# Mutations in a minibinder against the integrase/recombinase y4rC

The binder covered a surface with two characters: a polar stretch rich in arginine, lysine and histidine, and an adjoining patch of hydrophobic side chains. This surface belongs to the tyrosine recombinase domain of y4rC, a putative integrase/recombinase from Sinorhizobium fredii. All structures and binding outcomes described here were computed, not measured.

Target sequence: TLVNFLTRPEVDALLAAPDRSTWSGRRDHAFLLVAVQTGLRLSEITGLKRDDLFFGTGAHLRVIGKGRKERCTPFAKSTTAVLRNWLKEPQRGDQGILFPSARGERLSVHGVQYMLNKHRQIASAMSPSLEGKRVTVHRLRHTMAMDLLQAGVDRAVIALWLGHESVETTQIYLEATLAMKEAALA

Starting binder, 91 residues: SRRERRIEDASDNFADDLDEYAEEIRAEGGSPRDREAIRLVREAVRYARRNAADFDAASRRELRAMKREINRVSPDGIVSEMFFMLLLFID

Computed backbone of the complex, before any changes:
């Protein structure tokens, strides 16, 4: 195909690009970790609130998608540490946005694209093939889905990761779904 | 049928993804080529949705022809990726 999914080295280079000695670099690093591991839509990740993070039994994000449908998206142990540290940063603005602008507002489409292109440029020093690729949240989401598919994860599980709607489910089905997502991360 | 439901769900979900992408393109001042690619993928999604109950080899051939046209308009683009993902979930 003509599709240019990102490779693991390219994703790793992108994750290494933010300068974590700065507030914006710490935000961007945490943003990228969530985007890569969860495959959230752009609107979903920019809309996350600090209260959507759960660290108790099974670290996960509560994500509200189209039609007010909720899903739980797990994340890796190493991502937990980064997010715990990120939450130690003072809240910006009064809406509790997880990944805010410097002024405490929800990141715009332009703001996210600027951030991603900045880090793509930095990352291209480590992974030159990134020079020829656009990095967008949609591409990260597609890359995550393809990585799961290539690892042998069932398409039904991948659909759950993507937040694709099906028949409304019971609490038992939702809990089984979370366990399946967690197993796919292993 | 379960297959019909799967094609309906995939079509509806990728229509939603496409709508979000179209909004992003409007915010960035997208090119005529971007807008044309979005229109073509939207038509392909509608085609799959309409044909979910009787989805067969001819339907697949038609979608692949649409894919070739989309790739011609917007090679290596996000909409081509979206369409590729749609095809994976229809099968």
């Amino acid at each position: 195909t003509l599709v240019n999914f990102l490779t693991r080295p390219e994703v790793d280079a992108l994750l290494a690009a933010p300068d974590r000695s700065t507030w914006s670099g710490r935000r961007d690093h945490a943003f990228l970790l969530v985007a890569v591991q969860t495959g959230l839509r752009l609107s979903e990740i920019t809309g996350l609130k600090r209260d959507d993070l759960f660290f108790g039994t099974g670290a996960h994000l509560r994500v509200i998608g189209k039609g007010r449908k909720e899903r739980c998206t797990p994340f890796a142990k190493s991502t937990t540490a980064v997010l715990r540290n990120w939450l130690k940063e003072p809240q910006r603005g009064d809406q509790g946005i997880l990944f805010p602008s410097a002024r405490g507002e929800r990141l715009s489409v332009h703001g996210v694209q600027y951030m991603l292109n900045k880090h793509r440029q930095i990352a291209s020093a480590m992974s030159p093939s990134l020079e020829g690729k656009r990095v967008t949240v949609h591409r990260l989401r597609h890359t995550m889905a393809m990585d799961l598919l290539q690892a042998g994860v069932d398409r039904a599980v991948i659909a759950l990761w993507l937040g694709h709607e099906s028949v409304e489910t019971t609490q038992i089905y939702l809990e089984a779904t979370l366990a399946m997502k967690e197993a796919a991360l292993a | 049928s379960r297959r019909e439901r799967r094609i309906e769900d995939a079509s509806d979900n990728f229509a939603d993804d496409l709508d979000e992408y179209a909004e992003e393109i409007r915010a960035e001042g997208g090119s005529p080529r971007d807008r044309e690619a979005i229109r073509l993928v939207r038509e392909a999604v509608r085609y799959a949705r309409r044909n979910a109950a009787d989805f067969d080899a001819a339907s697949r051939r038609e979608l692949r022809a649409m894919k070739r046209e989309i790739n011609r308009v917007s090679p290596d683009g996000i909409v081509s990726e979206m369409f590729f993902m749609l095809l994976l979930f229809i099968d």

The binder's helix 1 lay along the polar stretch, and its helix 4 reached the hydrophobic patch. In each round, a script mutated the template, meaning the best design so far. Mutated residues are always the binder's.

## 1. Tyr21Leu and Ser80Arg

Tyr21 in helix 1 rested against target His138, while Ser80 in helix 4 grazed target Val3. The predicted effect was negative. Leu21 still met His138, but Arg80 found no steady partner, and binder Glu24 lost its hydrogen bond to His138. Added positive charge may have suited this basic surface poorly, although neither mutation was isolated.

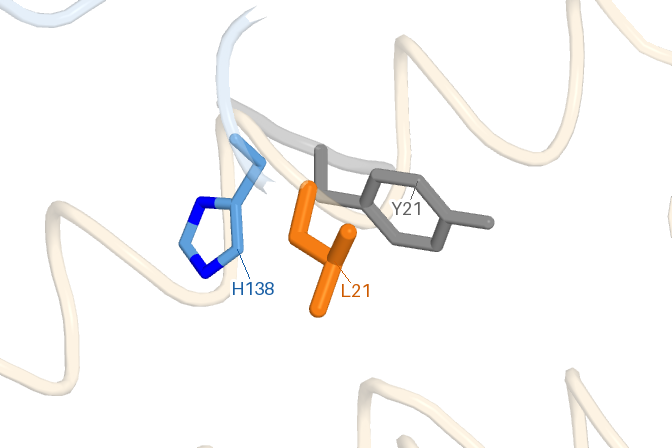
Tyr21Leu beside target His138, with the old side chain gray, the new one orange and target residues blue. In every panel, a dashed line is a polar contact in that particular model; some don't hold up in repeat predictions, and the text doesn't count them.

## 2. Asn71Ile and Glu81Asp

Asn71 in helix 3 had no persistent target contact; Glu81 in helix 4 touched target Val3 and Phe5 and formed a salt bridge with Arg139. Predicted binding was essentially unchanged, and the template stayed. Ile71 remained unengaged, while Asp81 kept Phe5 and the bridge and hydrogen-bonded to target Asn4, consistent with a conservative exchange.

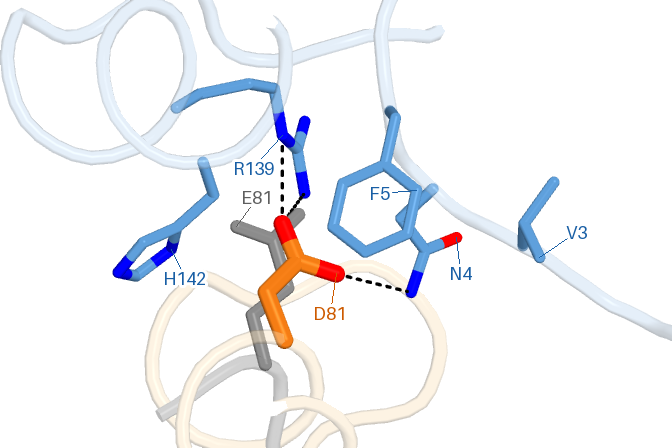
Glu81Asp with target Val3, Asn4, Phe5, Arg139 and His142.

## 3. Asn13Ser and Ala48Leu

Asn13 in helix 1 lay against target His164, and Ala48 in helix 2 had no steady partner. The calculation showed no clear preference, so neither mutation was kept. Ser13 hydrogen-bonded to target Arg41 and His164, while Leu48 added no contact. Binder Phe14 lost its packing against His164, possibly offsetting the new bonds.

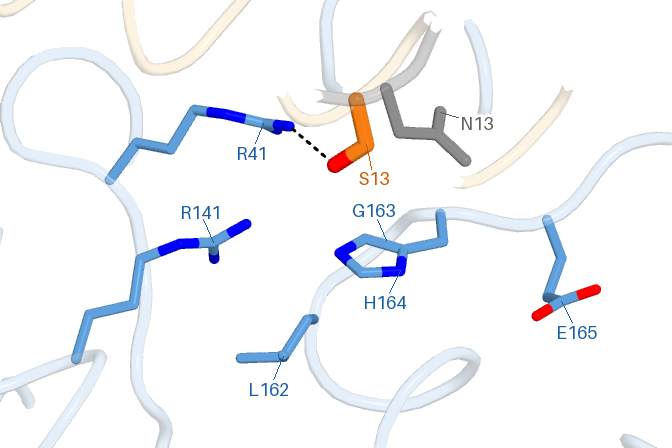
Asn13Ser near target Arg41, Arg141, His164 and Glu165.

## 4. Glu81Asp

Glu81, which contacted target Val3, Phe5 and Arg139, was shortened on its own. The result was probably a poorer predicted binder. Asp81 retained those partners, so the local contacts offered no explanation; farther away, binder Asp16 lost its salt bridge to target Lys66.

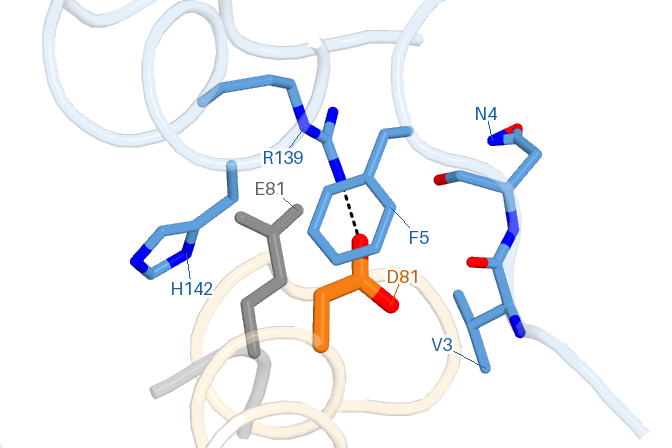
Glu81Asp among target Val3, Phe5 and Arg139.

## 5. Gly77Trp and Glu81Tyr

Gly77, in the loop before helix 4, only brushed target Arg139, the salt-bridge partner of Glu81. The pair was strongly disfavored by the calculation. The binder could no longer be placed reliably, leaving its new contacts unknown. Two aromatic rings may have crowded this region while removing a complementary charge.

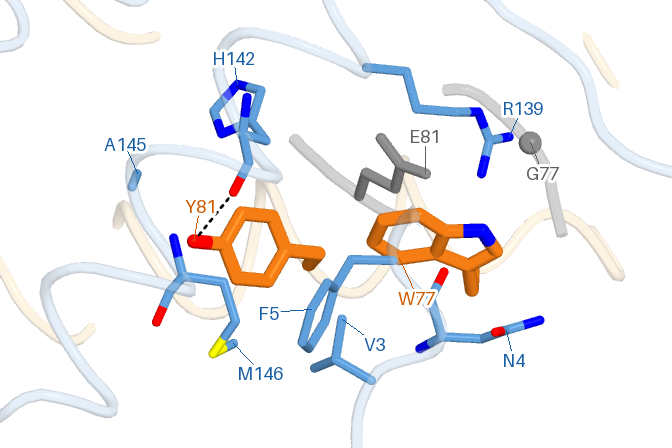
Glu81Tyr and Gly77Trp with target Phe5, Arg139 and His142.

## 6. Ala27Ser and Asp76Glu

Ala27 in helix 1 and Asp76 in the loop made backbone hydrogen bonds to target His110 and Arg139, respectively. The mutations were predicted to weaken binding. Both bonds survived, Ser27 pressed against His110, and Glu76 reached target Thr1. The cost may have arisen elsewhere, as binder Asp16 lost its bridge to target Lys66.

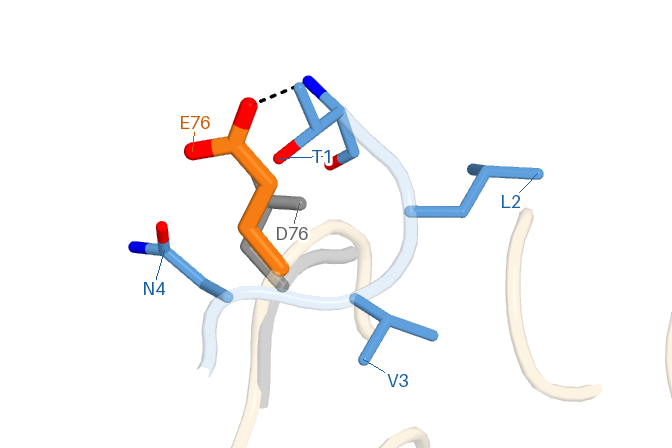
Asp76Glu beside target Thr1, Leu2, Val3 and Asn4.

## 7. Met82Leu and Phe89Leu

In helix 4, Met82 contacted target His138 and His142, and Phe89 covered target Arg155, Ile158, Ala159 and Leu162. The modelled interface deteriorated. Leu82 kept both histidines, but Leu89 reached only Ala159 and Leu162. Reduced coverage by the smaller side chain was a plausible cause, though Met82Leu could have contributed.

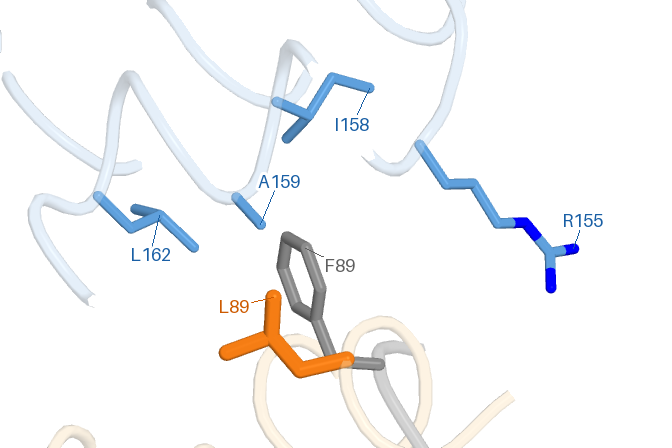
Phe89Leu with target Arg155, Ile158, Ala159 and Leu162.

## 8. Met85Phe and Asp91Gln

Met85 in helix 4 sat against target Phe5, His142 and Met146, while the terminal Asp91 scarcely reached target Arg155. The modelled interface improved, and this design became the template. Phe85 kept the methionine's partners and added target Ala145; the Gln91 backbone hydrogen-bonded to Arg155. The rigid ring probably filled the hydrophobic patch more fully, but the two contributions were not separated.

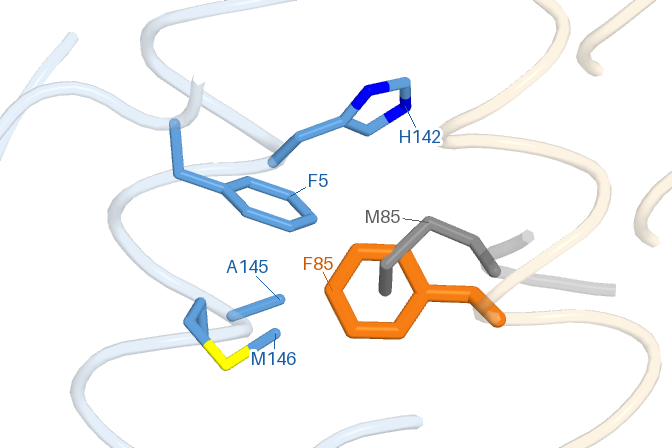
Met85Phe among target Phe5, His142, Ala145 and Met146.

## 9. Glu4Arg and Phe85Glu

Glu4 in helix 1 had no stable partner, whereas Phe85 contacted target Phe5, His142, Ala145 and Met146. The predicted effect was strongly negative. Arg4 stayed unengaged, and Glu85 retained only His142, to which it hydrogen-bonded. That bond probably could not repay the lost packing and the cost of placing a charge among nonpolar groups.

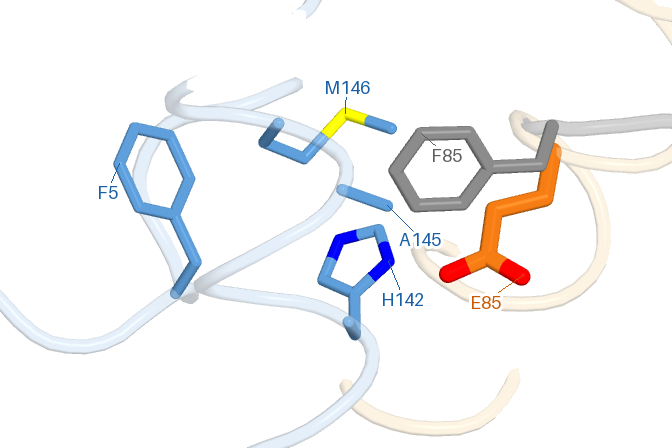
Phe85Glu with target Phe5, His142, Ala145 and Met146.

## 10. Phe14Glu and Gly77Ile

Phe14 in helix 1 leaned on target His164, and Gly77 lightly touched target Leu2 and Arg139. This variant was a far poorer predicted binder. Glu14 only skimmed target His142 and His164, while the Ile77 backbone bonded to target Asn4. Lost aromatic packing, strain from a branched residue in the loop, or both may have been responsible.

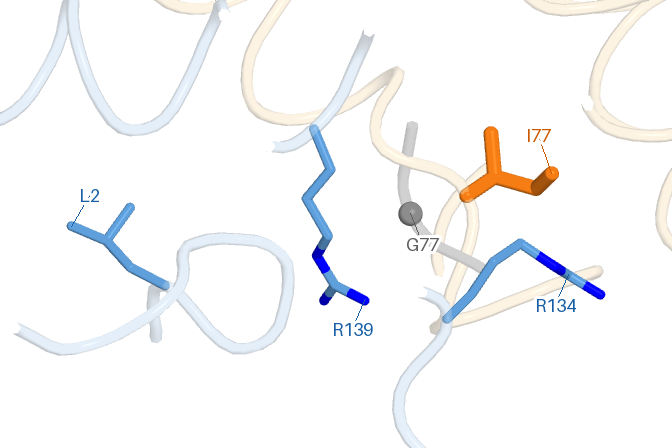
Gly77Ile near target Leu2, Arg134 and Arg139.

## 11. Asn71Ile

Asn71, still without a lasting target contact, was now mutated alone. The predicted effect was neutral, and the template was retained. Ile71 reached target Leu2, but this hydrophobic contact near the end of the target chain apparently added little.

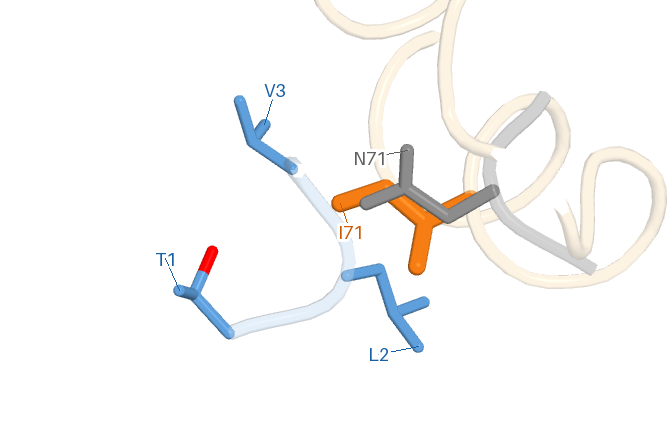
Asn71Ile beside target Thr1, Leu2 and Val3.

## 12. Ser74Arg and Phe85Leu

Loop residue Ser74 had no regular partner; Phe85 occupied the patch around target Phe5 and Met146. The mutations were predicted to weaken binding greatly. The binder shifted, with Arg74 close to the likewise positive target Arg134 and Leu85 only grazing target His142, Ala145 and Leu149. Repulsion and looser packing may have acted together.

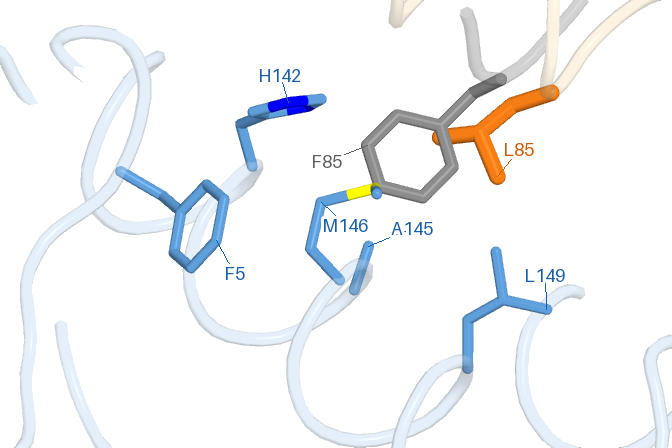
Phe85Leu with target Phe5, His142, Ala145, Met146 and Leu149.

## 13. Asn13Gly

In this template, Asn13 touched target His164 and hydrogen-bonded to the backbone of target Glu165. Glycine was slightly favored by the calculation and was carried forward. Its backbone bonded to target Arg41, and binder Asp19 gained a salt bridge to target Lys66. Removing the side chain may have let helix 1 settle differently; Ser13 had made the same backbone bond without a net gain.

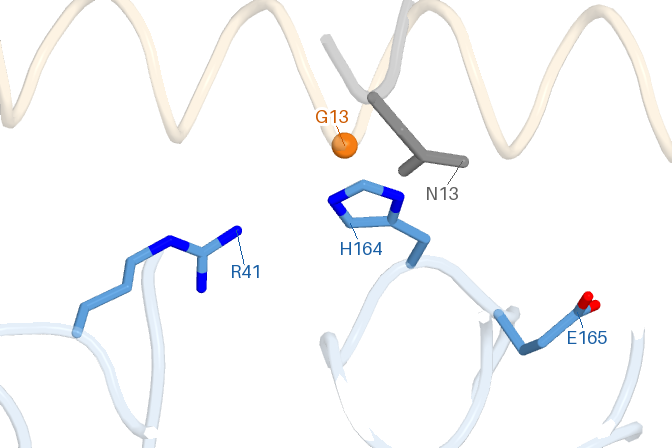
Asn13Gly near target Arg41, His164 and Glu165.

## 14. Ser80Arg and Glu81Asp

Ser80 now had no sustained contact, while Glu81 touched target Phe5, hydrogen-bonded to His142 and paired with Arg139. The calculation disfavored the change. Arg80 bonded to the backbone of target Thr1, and Asp81 exchanged its former partners for target Leu2 and Asn4. These contacts at the chain's end were probably inadequate substitutes.

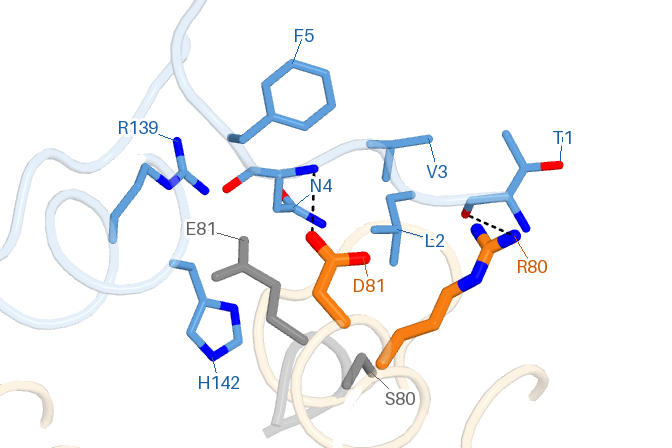
Glu81Asp and Ser80Arg with target Thr1, Leu2, Asn4, Phe5, Arg139 and His142.

## 15. Tyr21Leu and Glu81Asp

Tyr21 lay against target His138, and Glu81 engaged target Phe5, Arg139 and His142. The predicted effect was slightly positive, and both mutations entered the template. Leu21 kept His138, while Asp81 kept only Phe5. Binder Glu24 now hydrogen-bonded to the backbone of target Val137 and His138, perhaps using room left by the tyrosine. Neither mutation had been part of an earlier gain, so the benefit appeared to depend on context.

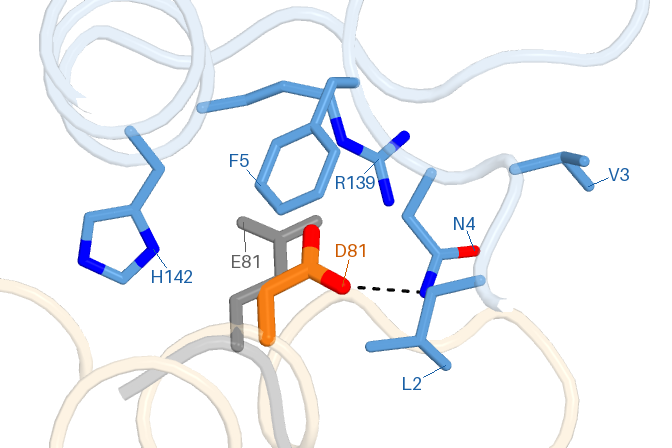
Glu81Asp beside target Asn4, Phe5, Arg139 and His142.

## 16. Ala27His

Ala27 nestled against target Val109 and His110. Histidine gave a poorer predicted binder. His27 retained only Val109, and binder Glu20 lost its bond to the backbone of target Leu42, suggesting that the larger side chain disturbed the seating of helix 1.

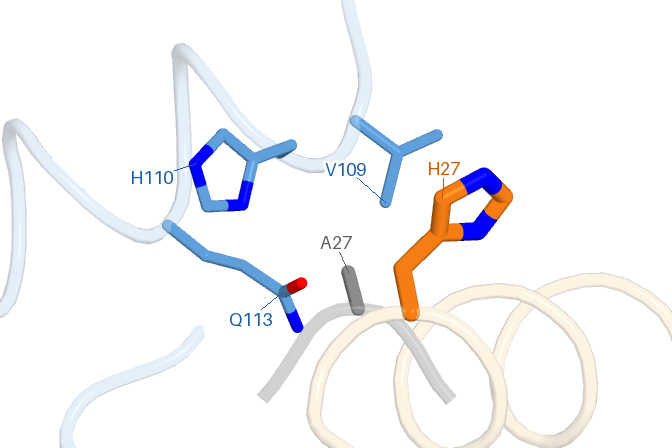
Ala27His with target Val109, His110 and Gln113.

## 17. Phe85Leu and Leu88Ile

Phe85 spanned target Phe5, His142, Ala145 and Met146; nearby, Leu88 touched target Leu149 and bonded through its backbone to Arg155. The modelled interface deteriorated. Ile88 preserved its predecessor's contacts, whereas Leu85 lost Phe5. This again pointed to the value of an aromatic ring, although position 85 was never changed alone.

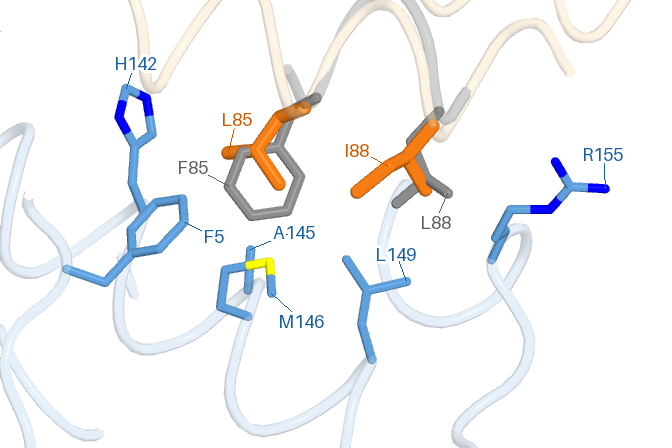
Phe85Leu and Leu88Ile with target Phe5, His142, Met146, Leu149 and Arg155.

## The final design

The best design came from round 15 and carried Asn13Gly, Tyr21Leu, Glu81Asp, Met85Phe and Asp91Gln. It was a far better predicted binder than the start, with a confidently modelled interface.

Final sequence: SRRERRIEDASDGFADDLDELAEEIRAEGGSPRDREAIRLVREAVRYARRNAADFDAASRRELRAMKREINRVSPDGIVSDMFFFLLLFIQ

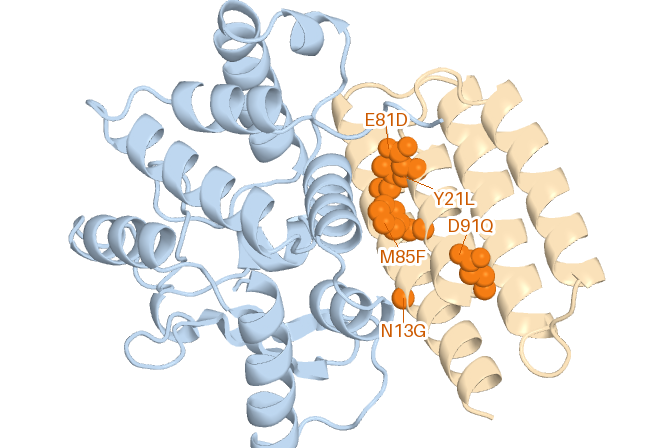
The final complex, with the target pale blue, the binder pale orange and side chains that differ from the start as orange spheres.

## What the target wants from a binder

Along helix 1, the predictions favored designs with acidic side chains facing the polar stretch. Binder Asp16 and Asp19 paired with target Lys66, Asp17 with target Arg41 and Arg141, and Glu28 with target Arg134, while Glu20 and Glu24 bonded to the target backbone. These positions were never mutated, so their importance was inferred from contacts. Small residues suited binder positions 13 and 27.

Along helix 4, the predictions favored large hydrophobic side chains. Binder Phe85 filled the patch formed by target Phe5, His142, Ala145 and Met146, supported by binder Met82, Phe84, Leu88 and Phe89. Position 81 accommodated either acid, depending on the other mutations.

The disfavored changes, mostly tested in pairs, suggested what to avoid in the binder: replacing the rings at 14, 85 or 89 with smaller or charged groups, adding bulk at 27 or 77, and introducing arginine at 74 or 80 beside an already basic surface.